# Nanobody substitutions against an inhibitor I9 domain-containing protein

The binder covers a patch of strands and adjoining loops, where aliphatic side chains sit among histidines and charged residues. The target is an inhibitor I9 domain-containing protein from unclassified Caldilineaceae, and the binder is a 116-residue nanobody. All structures and binding outcomes here come from computation, not measurement.

Target sequence: MSNEGHKKIPLALQRRIEGAPGETVYLLLHVSETGPAQIAAIERAGYVVRHETSIIPCYAVSGPARGLQALAEEAWLDRVEEDGTVQTMKQ

Starting nanobody: QVQLQESGGGLVQAGGSLRLSCVASGRTLESDLNVWFRQAPGKERKFVAAILAESLYYAESVKGRFTISRDNAKNTVHLQMNSLKPEDTAVYYCHSLNLWLSEDYWGKGTQVTVSS

Here is the predicted structure of the unmutated complex.
Amino acid sequence: MSNEGHKKIPLALQRRIEGAPGETVYLLLHVSETGPAQIAAIERAGYVVRHETSIIPCYAVSGPARGLQALAEEAWLDRVEEDGTVQTMKQ
Amino acid sequence: QVQLQESGGGLVQAGGSLRLSCVASGRTLESDLNVWFRQAPGKERKFVAAILAESLYYAESVKGRFTISRDNAKNTVHLQMNSLKPEDTAVYYCHSLNLWLSEDYWGKGTQVTVSS
């Protein structure tokens, strides 16, 4: 994953990717644009789009942590967050 | 039952400030997409600002003047409105959407009136 790709992903989530690359993560993808091309790339990285809202340019997705290595290189991906509710539910 | 209650509206002169609050009961706001919308008389409801986790979003017309925040301990979302203009006059609505459950709720609104 490039240096620019690392900047999109919080350090705590990067540690999750390294420690458990096959575990399911629940992510908020903040994007600069939405559409079929973005959904296709998300799905190719191994994620299911759980929610798409027109209020903000954000996808709620779930899938293997390692898929972020490919998604982080997409120019339209601005930032990744792991959903705090999902982290709580995993406990 | 889930309820959202807005407060902090009122009459203020142009250039002034107001702080809106939206208190929730029956659900926790921390994990929701929390949004302020506004509706001027005879106009469509328009997006003002949103907070989701640590991410903040603003309509261009309010950027730099309004600040959205969330107080998880009080289960409250705030909208700090500075440098108010007559064009900010509207009913302001709190909206909460859980993206994972696809559940959303609306408050009843609070009137903001900015006089010149």

Numbering is sequential along each chain rather than by an antibody scheme. Substitutions are always in the binder, and target residues are labelled as such. Each mutant is built on, and compared with, the running best.

## p.Ser31Asn/p.Leu97Thr/p.Leu99Ile

Ser31 in CDR1 hydrogen-bonds to target Thr85. In CDR3, Leu97 grazes the target and Leu99 rests on target His51 and Thr53. Predicted affinity roughly matches the running best, which stays. Asn31 and Ile99 preserve their positions' hydrogen bonds and Thr97 loses only glancing contact, so little seems to change.

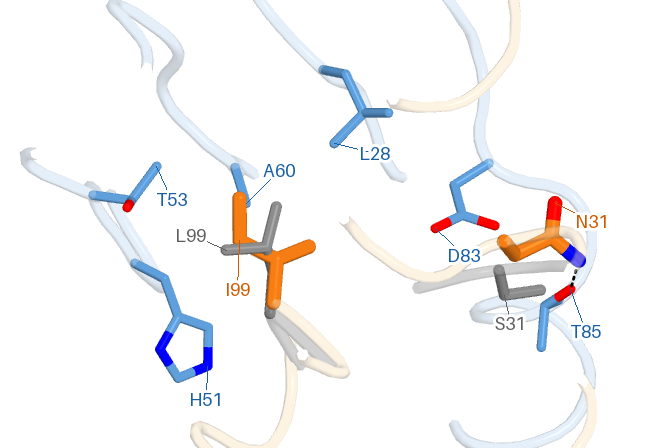
p.Leu99Ile and p.Ser31Asn near target His51, Ala60 and Thr85, with old side chains gray, new ones orange and target residues blue. Only one of the repeated predictions is pictured each time, with dashes for its possible hydrogen bonds; the text goes by what most predictions agree on, which may be fewer bonds.

## p.Leu99Val/p.Ser102Lys

Leu99's backbone and CDR3's Ser102 both hydrogen-bond to target His51. The pair renders the binder more potent in the prediction and is carried forward. Both bonds disappear, but Val99 nestles against target His51 and Ala60, and Leu33 reaches target Thr53. Closer seating may explain the gain, though neither substitution is isolated.

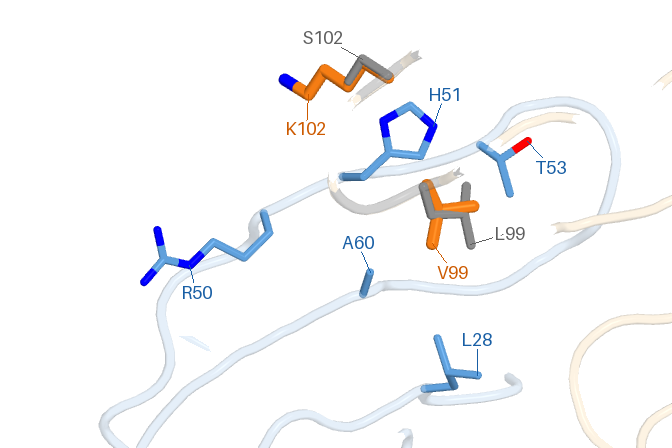
p.Leu99Val and p.Ser102Lys beside target Arg50, His51 and Ala60.

## p.Ser55Asn/p.Lys102Ser

Ser55 in CDR2 hydrogen-bonds to target His30, Arg79 and Glu81, while Lys102 skims target Arg50 and His51. In the modelling, this mutant appears to compromise binding and is dropped. Asn55 no longer bonds to target His30, and Glu54's backbone releases target Glu81, suggesting a weakened polar network.

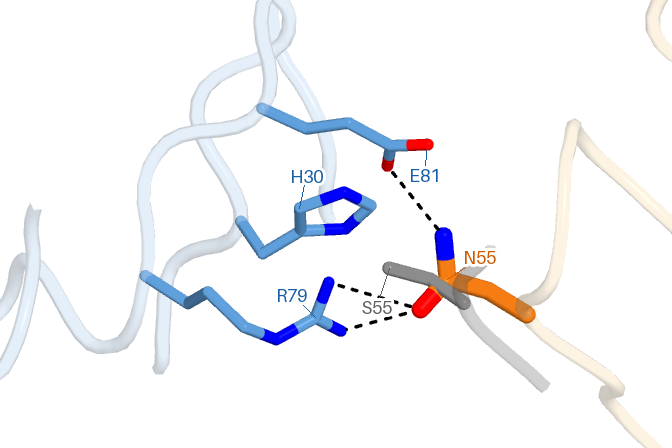
p.Ser55Asn among target His30, Arg79 and Glu81.

## p.Ser55Ile/p.Tyr57Val/p.Leu97Ile

Ser55 and Tyr57 both hydrogen-bond to target His30, Tyr57 also lies on target Ile56 and Pro57, and Leu97 makes little contact. This mutant is expected to bind far more loosely and is discarded. No reliable pose emerges, plausibly because isoleucine and valine cannot replace CDR2's hydroxyl groups.

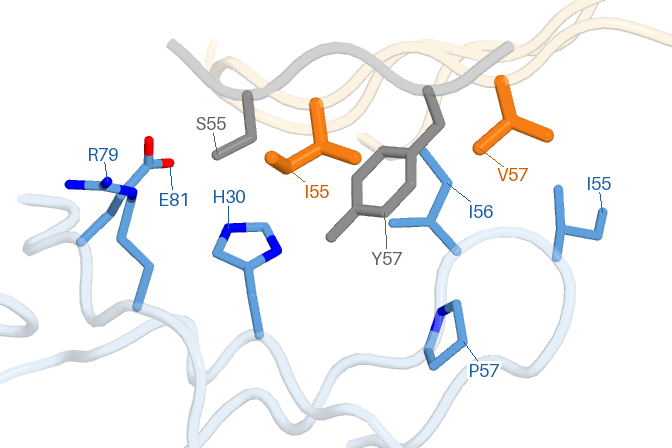
p.Ser55Ile and p.Tyr57Val near target His30, Ile56, Arg79 and Glu81.

## p.Ala53Lys/p.Ser55Asn/p.Lys102Ser

Ala53 in CDR2 brushes target Leu28 and Glu81, Ser55 bonds to target His30, Arg79 and Glu81, and Lys102 is barely engaged. Predicted affinity increases, making this the running best. Lys53 lies along target Glu81 and forms a salt bridge with target Asp83, while Ser102 bonds to target His51 again. The other two substitutions fared worse without it, so the credit goes to lysine, probably for complementing this acidic patch.

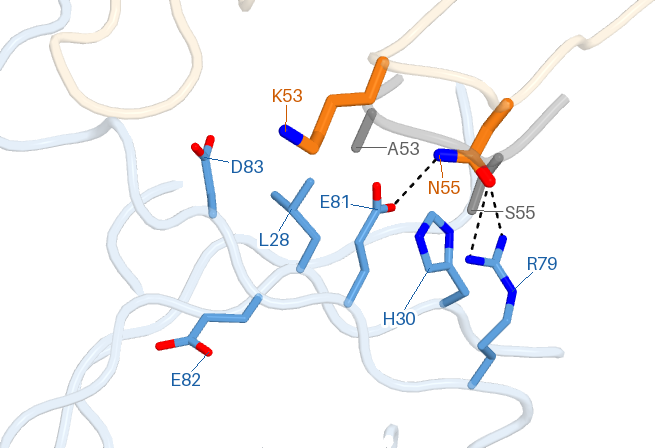
p.Ser55Asn and p.Ala53Lys facing target Arg79, Glu81 and Asp83.

## p.Tyr57Trp/p.Leu97Tyr/p.Val99Phe

Tyr57 bonds to target His30, Leu97 touches target His51, and Val99 sits on target His51 and Ala60. The substitutions render the binder less potent in the model and are not kept. All the new rings find contacts, but Trp57 lacks the hydrogen bond, and Leu33 and Leu52 lose target Ile55 and Ile56, respectively. The combined bulk may displace neighbouring residues.

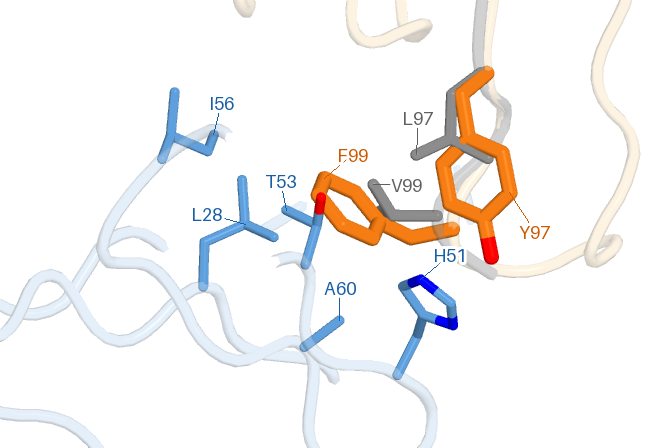
p.Val99Phe and p.Leu97Tyr near target His51, Thr53 and Ala60.

## p.Val35Leu/p.Asn98Ile

Val35 in CDR1 meets target Ile55, and Asn98 in CDR3 grazes target Met89. Computationally, the pair appears to weaken binding and is set aside. Ile98 has no lasting contact. Leu35 still meets target Ile55, but Leu33 no longer does, and Val99 leaves target Ala60, perhaps reflecting a disturbed fit.

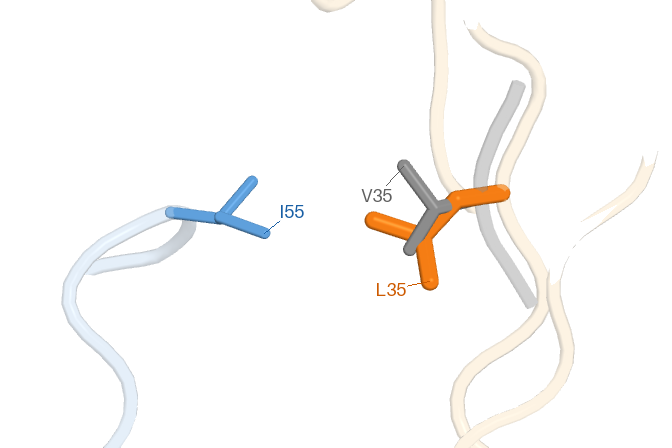
p.Val35Leu against target Ile55.

## p.Leu33Asp/p.Leu97Phe/p.Leu101Ile

Leu33 in CDR1 covers target Ile55 and Ile56, Leu97 touches target His51, and Leu101 has no steady partner. Far looser binding is predicted, so the running best stands. The complex cannot be placed with confidence. Burying a carboxylate against isoleucines is the likeliest cost, though it is not tested alone.

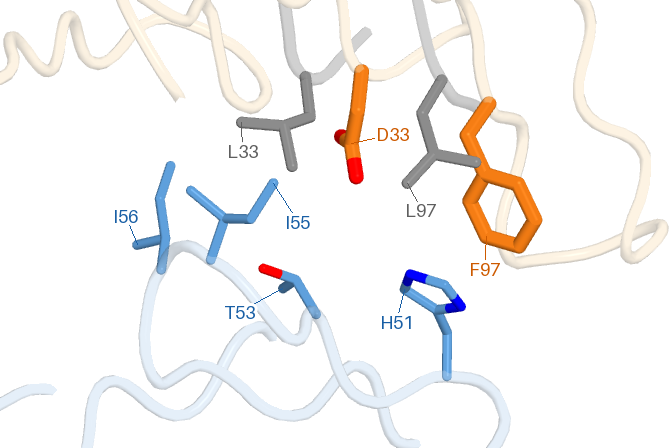
p.Leu33Asp and p.Leu97Phe near target His51, Ile55 and Ile56.

## p.Val99Phe/p.Glu103Ser

Val99 contacts target His51 and Ala60, while Glu103 makes no lasting contact. Computed affinity is about level with the running best, which is retained. Phe99 additionally reaches target Leu28 and Thr53, but Ser102 loses its bond to target His51. A ring evidently fits here, with the gain and loss perhaps cancelling.

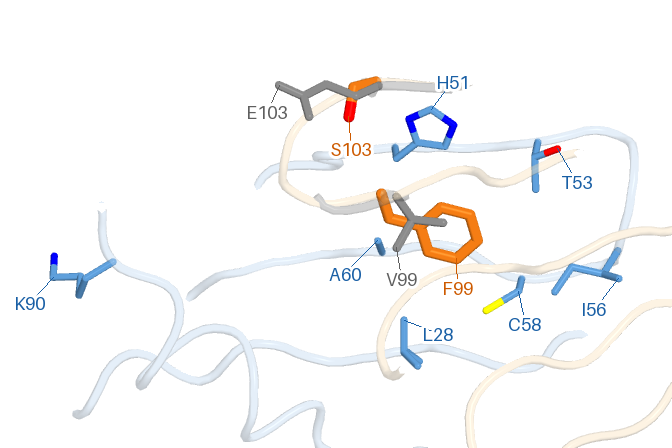
p.Val99Phe and p.Glu103Ser with target Leu28, His51, Ala60 and Lys90.

## p.Ser31Leu/p.Leu33Ile/p.Asn55Ala

Ser31 bonds to target Thr85, Leu33 covers target Ile55 and Ile56, and Asn55 bonds to target Arg79 and Glu81. The changes render the binder much less potent by prediction and are rejected. Leu31 and Ala55 cannot make those bonds, Ile33 shifts off target Ile55, and Lys53's salt bridge breaks. The polar losses probably dominate.

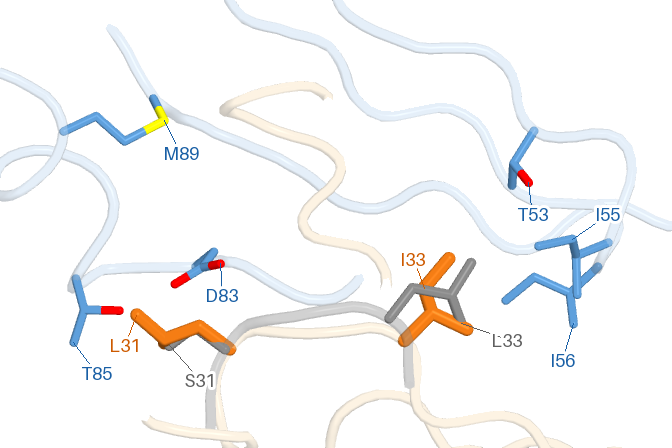
p.Leu33Ile and p.Ser31Leu near target Ile55, Ile56 and Thr85.

## p.Thr28Ser/p.Leu97Glu

Thr28 in CDR1 has no steady partner, and Leu97 leans on target His51. In the modelling, the pair appears to boost binding and becomes the running best. Glu97 hydrogen-bonds to target His51 and Ser54, including the serine's backbone, and Ser31 gains a bond to target Asp83. Since Ser28 stays unengaged, the likely cause is a carboxylate satisfying polar groups that leucine cannot.

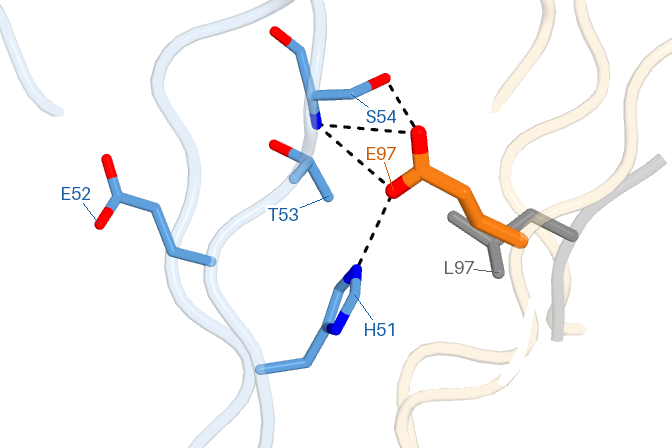
p.Leu97Glu beside target His51 and Ser54.

## p.Glu54Arg/p.Asp104Glu

Glu54 in CDR2 only brushes target Glu81, and Asp104 in CDR3 has no steady contact. This mutant is predicted to bind much like the running best and is not adopted. Arg54 forms no salt bridge and Glu104 stays free, which may explain why even a charge reversal matters little.

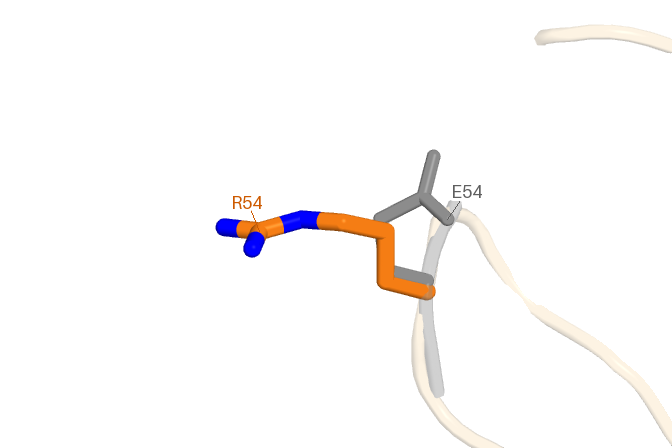
p.Glu54Arg, with no target residue close enough to draw.

## p.Glu30Tyr/p.Val35Gly/p.Val99Ile

Glu30 in CDR1 rests on target Thr85, Val35 on target Ile55, and Val99 on target His51 and Ala60. Predicted affinity falls sharply, and the mutant is dropped. Tyr30 and Ile99 keep those partners, but Gly35 loses its own, and Glu97 releases the backbone of target Ser54. A cavity beside target Ile55 is a plausible cause.

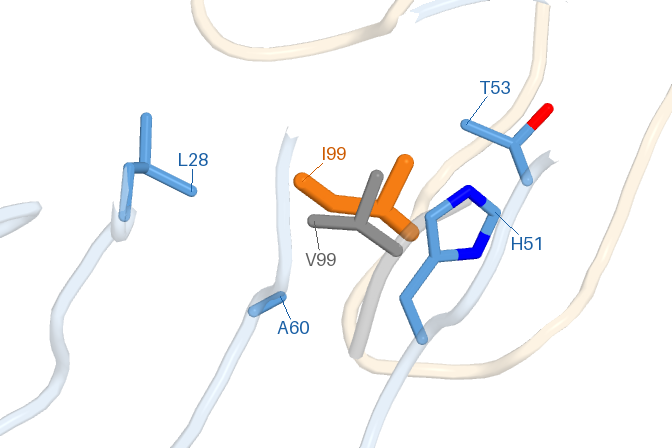
p.Val99Ile near target His51 and Ala60.

## p.Val35Trp/p.Glu97Asn/p.Trp100Leu

Val35 meets target Ile55, and Glu97 bonds to target His51 and Ser54. Trp100 in CDR3 spreads across the target's strands, touching Tyr26, Arg50 and Ala60 among others, and bonds to target Asp83. The substitutions render the binder far less potent in the model and are discarded. The pose shifts: Trp35 reaches target Ile56, Asn97 loses the hydrogen bonds, and Leu100 covers much less surface. Any of these could contribute.

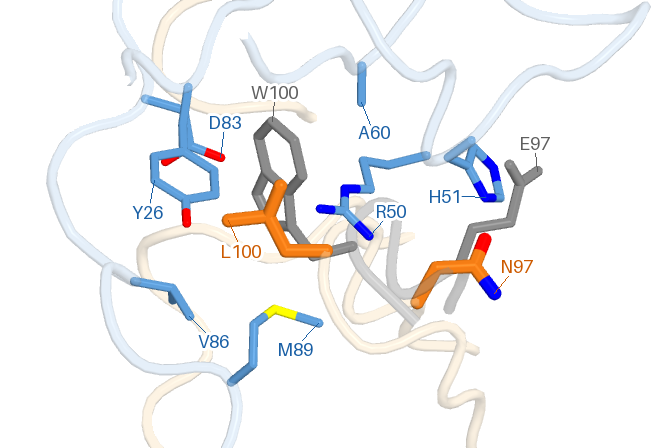
p.Trp100Leu and p.Glu97Asn near target Tyr26, Arg50, His51 and Val86.

## p.Leu52Ala/p.Val99Phe/p.Trp100Phe

Leu52 in CDR2 contacts target Leu28 and Ile56, Val99 contacts target His51 and Ala60, and Trp100 bonds to target Asp83. Computationally, binding appears severely compromised, so nothing is kept. Ala52 hardly reaches the target, Phe100 lacks the indole's hydrogen-bond donor, and Lys53's salt bridge disappears. Phe99 is tolerated in an earlier mutant, which points to the other two substitutions.

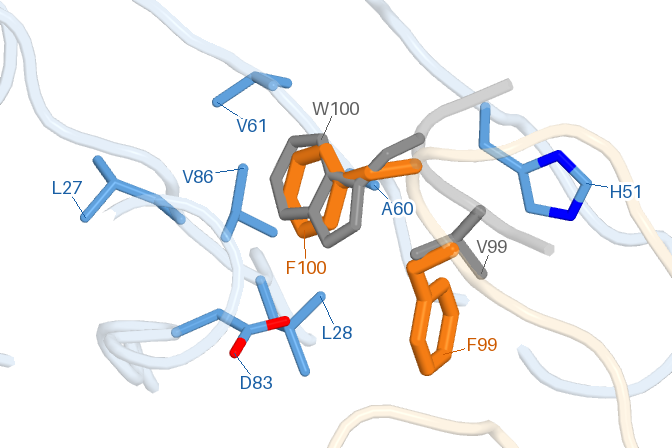
p.Trp100Phe and p.Val99Phe near target Leu28, Ala60, Asp83 and Val86.

## p.Ala50Gln/p.His95Arg

Ala50 in CDR2 grazes target Ile55, and His95 in CDR3 grazes target Ser54. The mutant is expected to bind far more loosely and is rejected. With no dependable pose, contacts offer no explanation, though longer side chains might crowd this target loop.

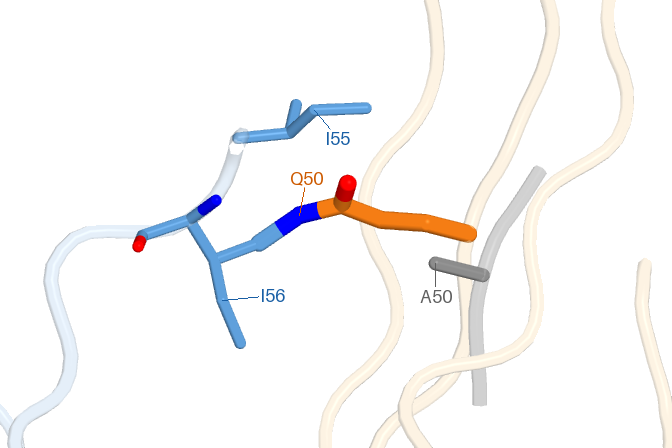
p.Ala50Gln near target Ile55 and Ile56.

## p.Leu52Glu/p.His95Phe/p.Ser102Arg

Leu52 sits on target Leu28 and Ile56, His95 skims target Ser54, and Ser102 bonds to target His51. Predicted affinity decreases greatly, leaving the running best in place. The model settles on no convincing pose. Glutamate at a hydrophobic contact is one suspect, and arginine near target Arg50 another.

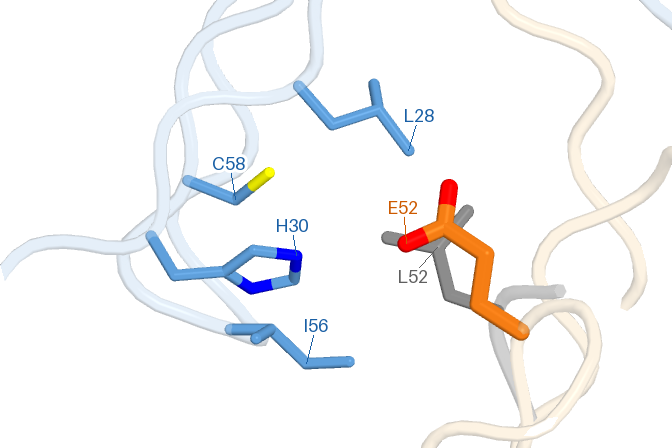
p.Leu52Glu near target Leu28 and Ile56.

## p.Asn55Thr/p.Glu97Leu/p.Val99Leu

Asn55 bonds to target Arg79 and Glu81, Glu97 bonds to target His51 and Ser54, and Val99 touches target His51 and Ala60. The changes render the binder much less potent by prediction and are dropped. Thr55 trades target Glu81 for His30, Leu99 keeps valine's partners, and Leu97 loses the hydrogen bonds. This supports, without proving, the value of Glu97.

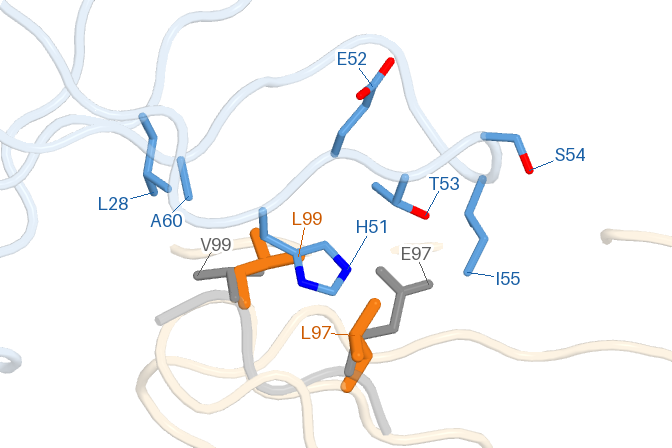
p.Val99Leu and p.Glu97Leu near target His51, Ser54 and Ala60.

## p.Asp32Ser/p.Glu54Arg/p.Asp104Glu

Asp32 in CDR1 and Asp104 have no steady partners, and Glu54 brushes target Glu81. In the modelling, this mutant appears to boost binding and is carried forward. The other two substitutions were neutral together, so p.Asp32Ser makes the difference in this background. Contacts are unchanged and do not explain it, though removing negative charge might help CDR1 approach target Asp83.

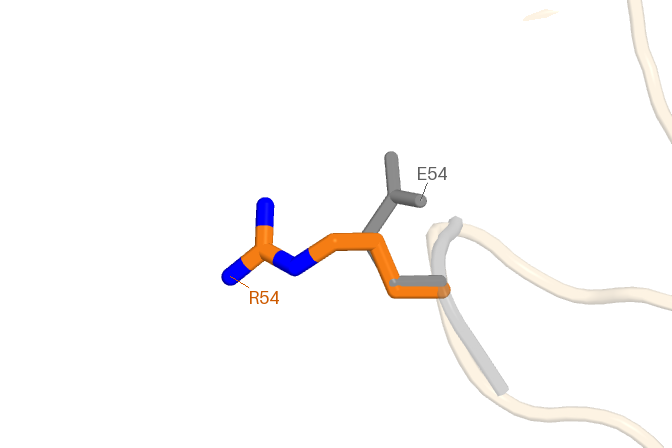
p.Glu54Arg, drawn without target residues because none lies close enough.

## What the predictions favor

The last mutant is the overall best, with a confidently modelled interface and far better predicted binding than the starting nanobody.

Final sequence: QVQLQESGGGLVQAGGSLRLSCVASGRSLESSLNVWFRQAPGKERKFVAAILKRNLYYAESVKGRFTISRDNAKNTVHLQMNSLKPEDTAVYYCHSENVWLSEEYWGKGTQVTVSS

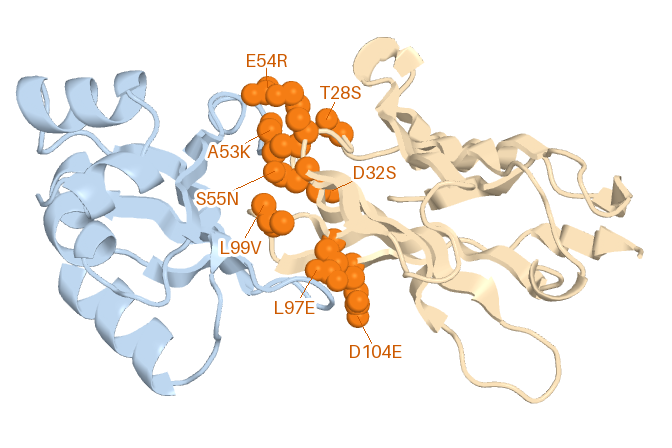
The final complex, with the target pale blue, the binder pale orange and side chains that differ from the start as orange spheres.

The predictions favor hydrophobic cover for the target's Ile55–Ile56 loop, supplied by the binder's Leu33, Val35, Leu52 and Tyr57 and its framework residues Phe37 and Phe47. On the target's strands, they favor Trp100, which combines broad packing with a hydrogen bond to target Asp83. Position 99 accepts several hydrophobic side chains, valine among them.

Around that core, they favor matched polar groups: Lys53 against target Glu81 and Asp83, Glu97 at target His51 and Ser54, and serine or asparagine at position 55 for target Arg79 and Glu81. Ser31 and Ser102 add hydrogen bonds, and Ser32 appears to help indirectly.

The predictions disfavor mutants that put acids at binder positions 33 or 52, shrink Trp100, resize Val35, make position 55 nonpolar, or enlarge positions 50 and 95. Because these substitutions all come in combinations, each warning is an inference.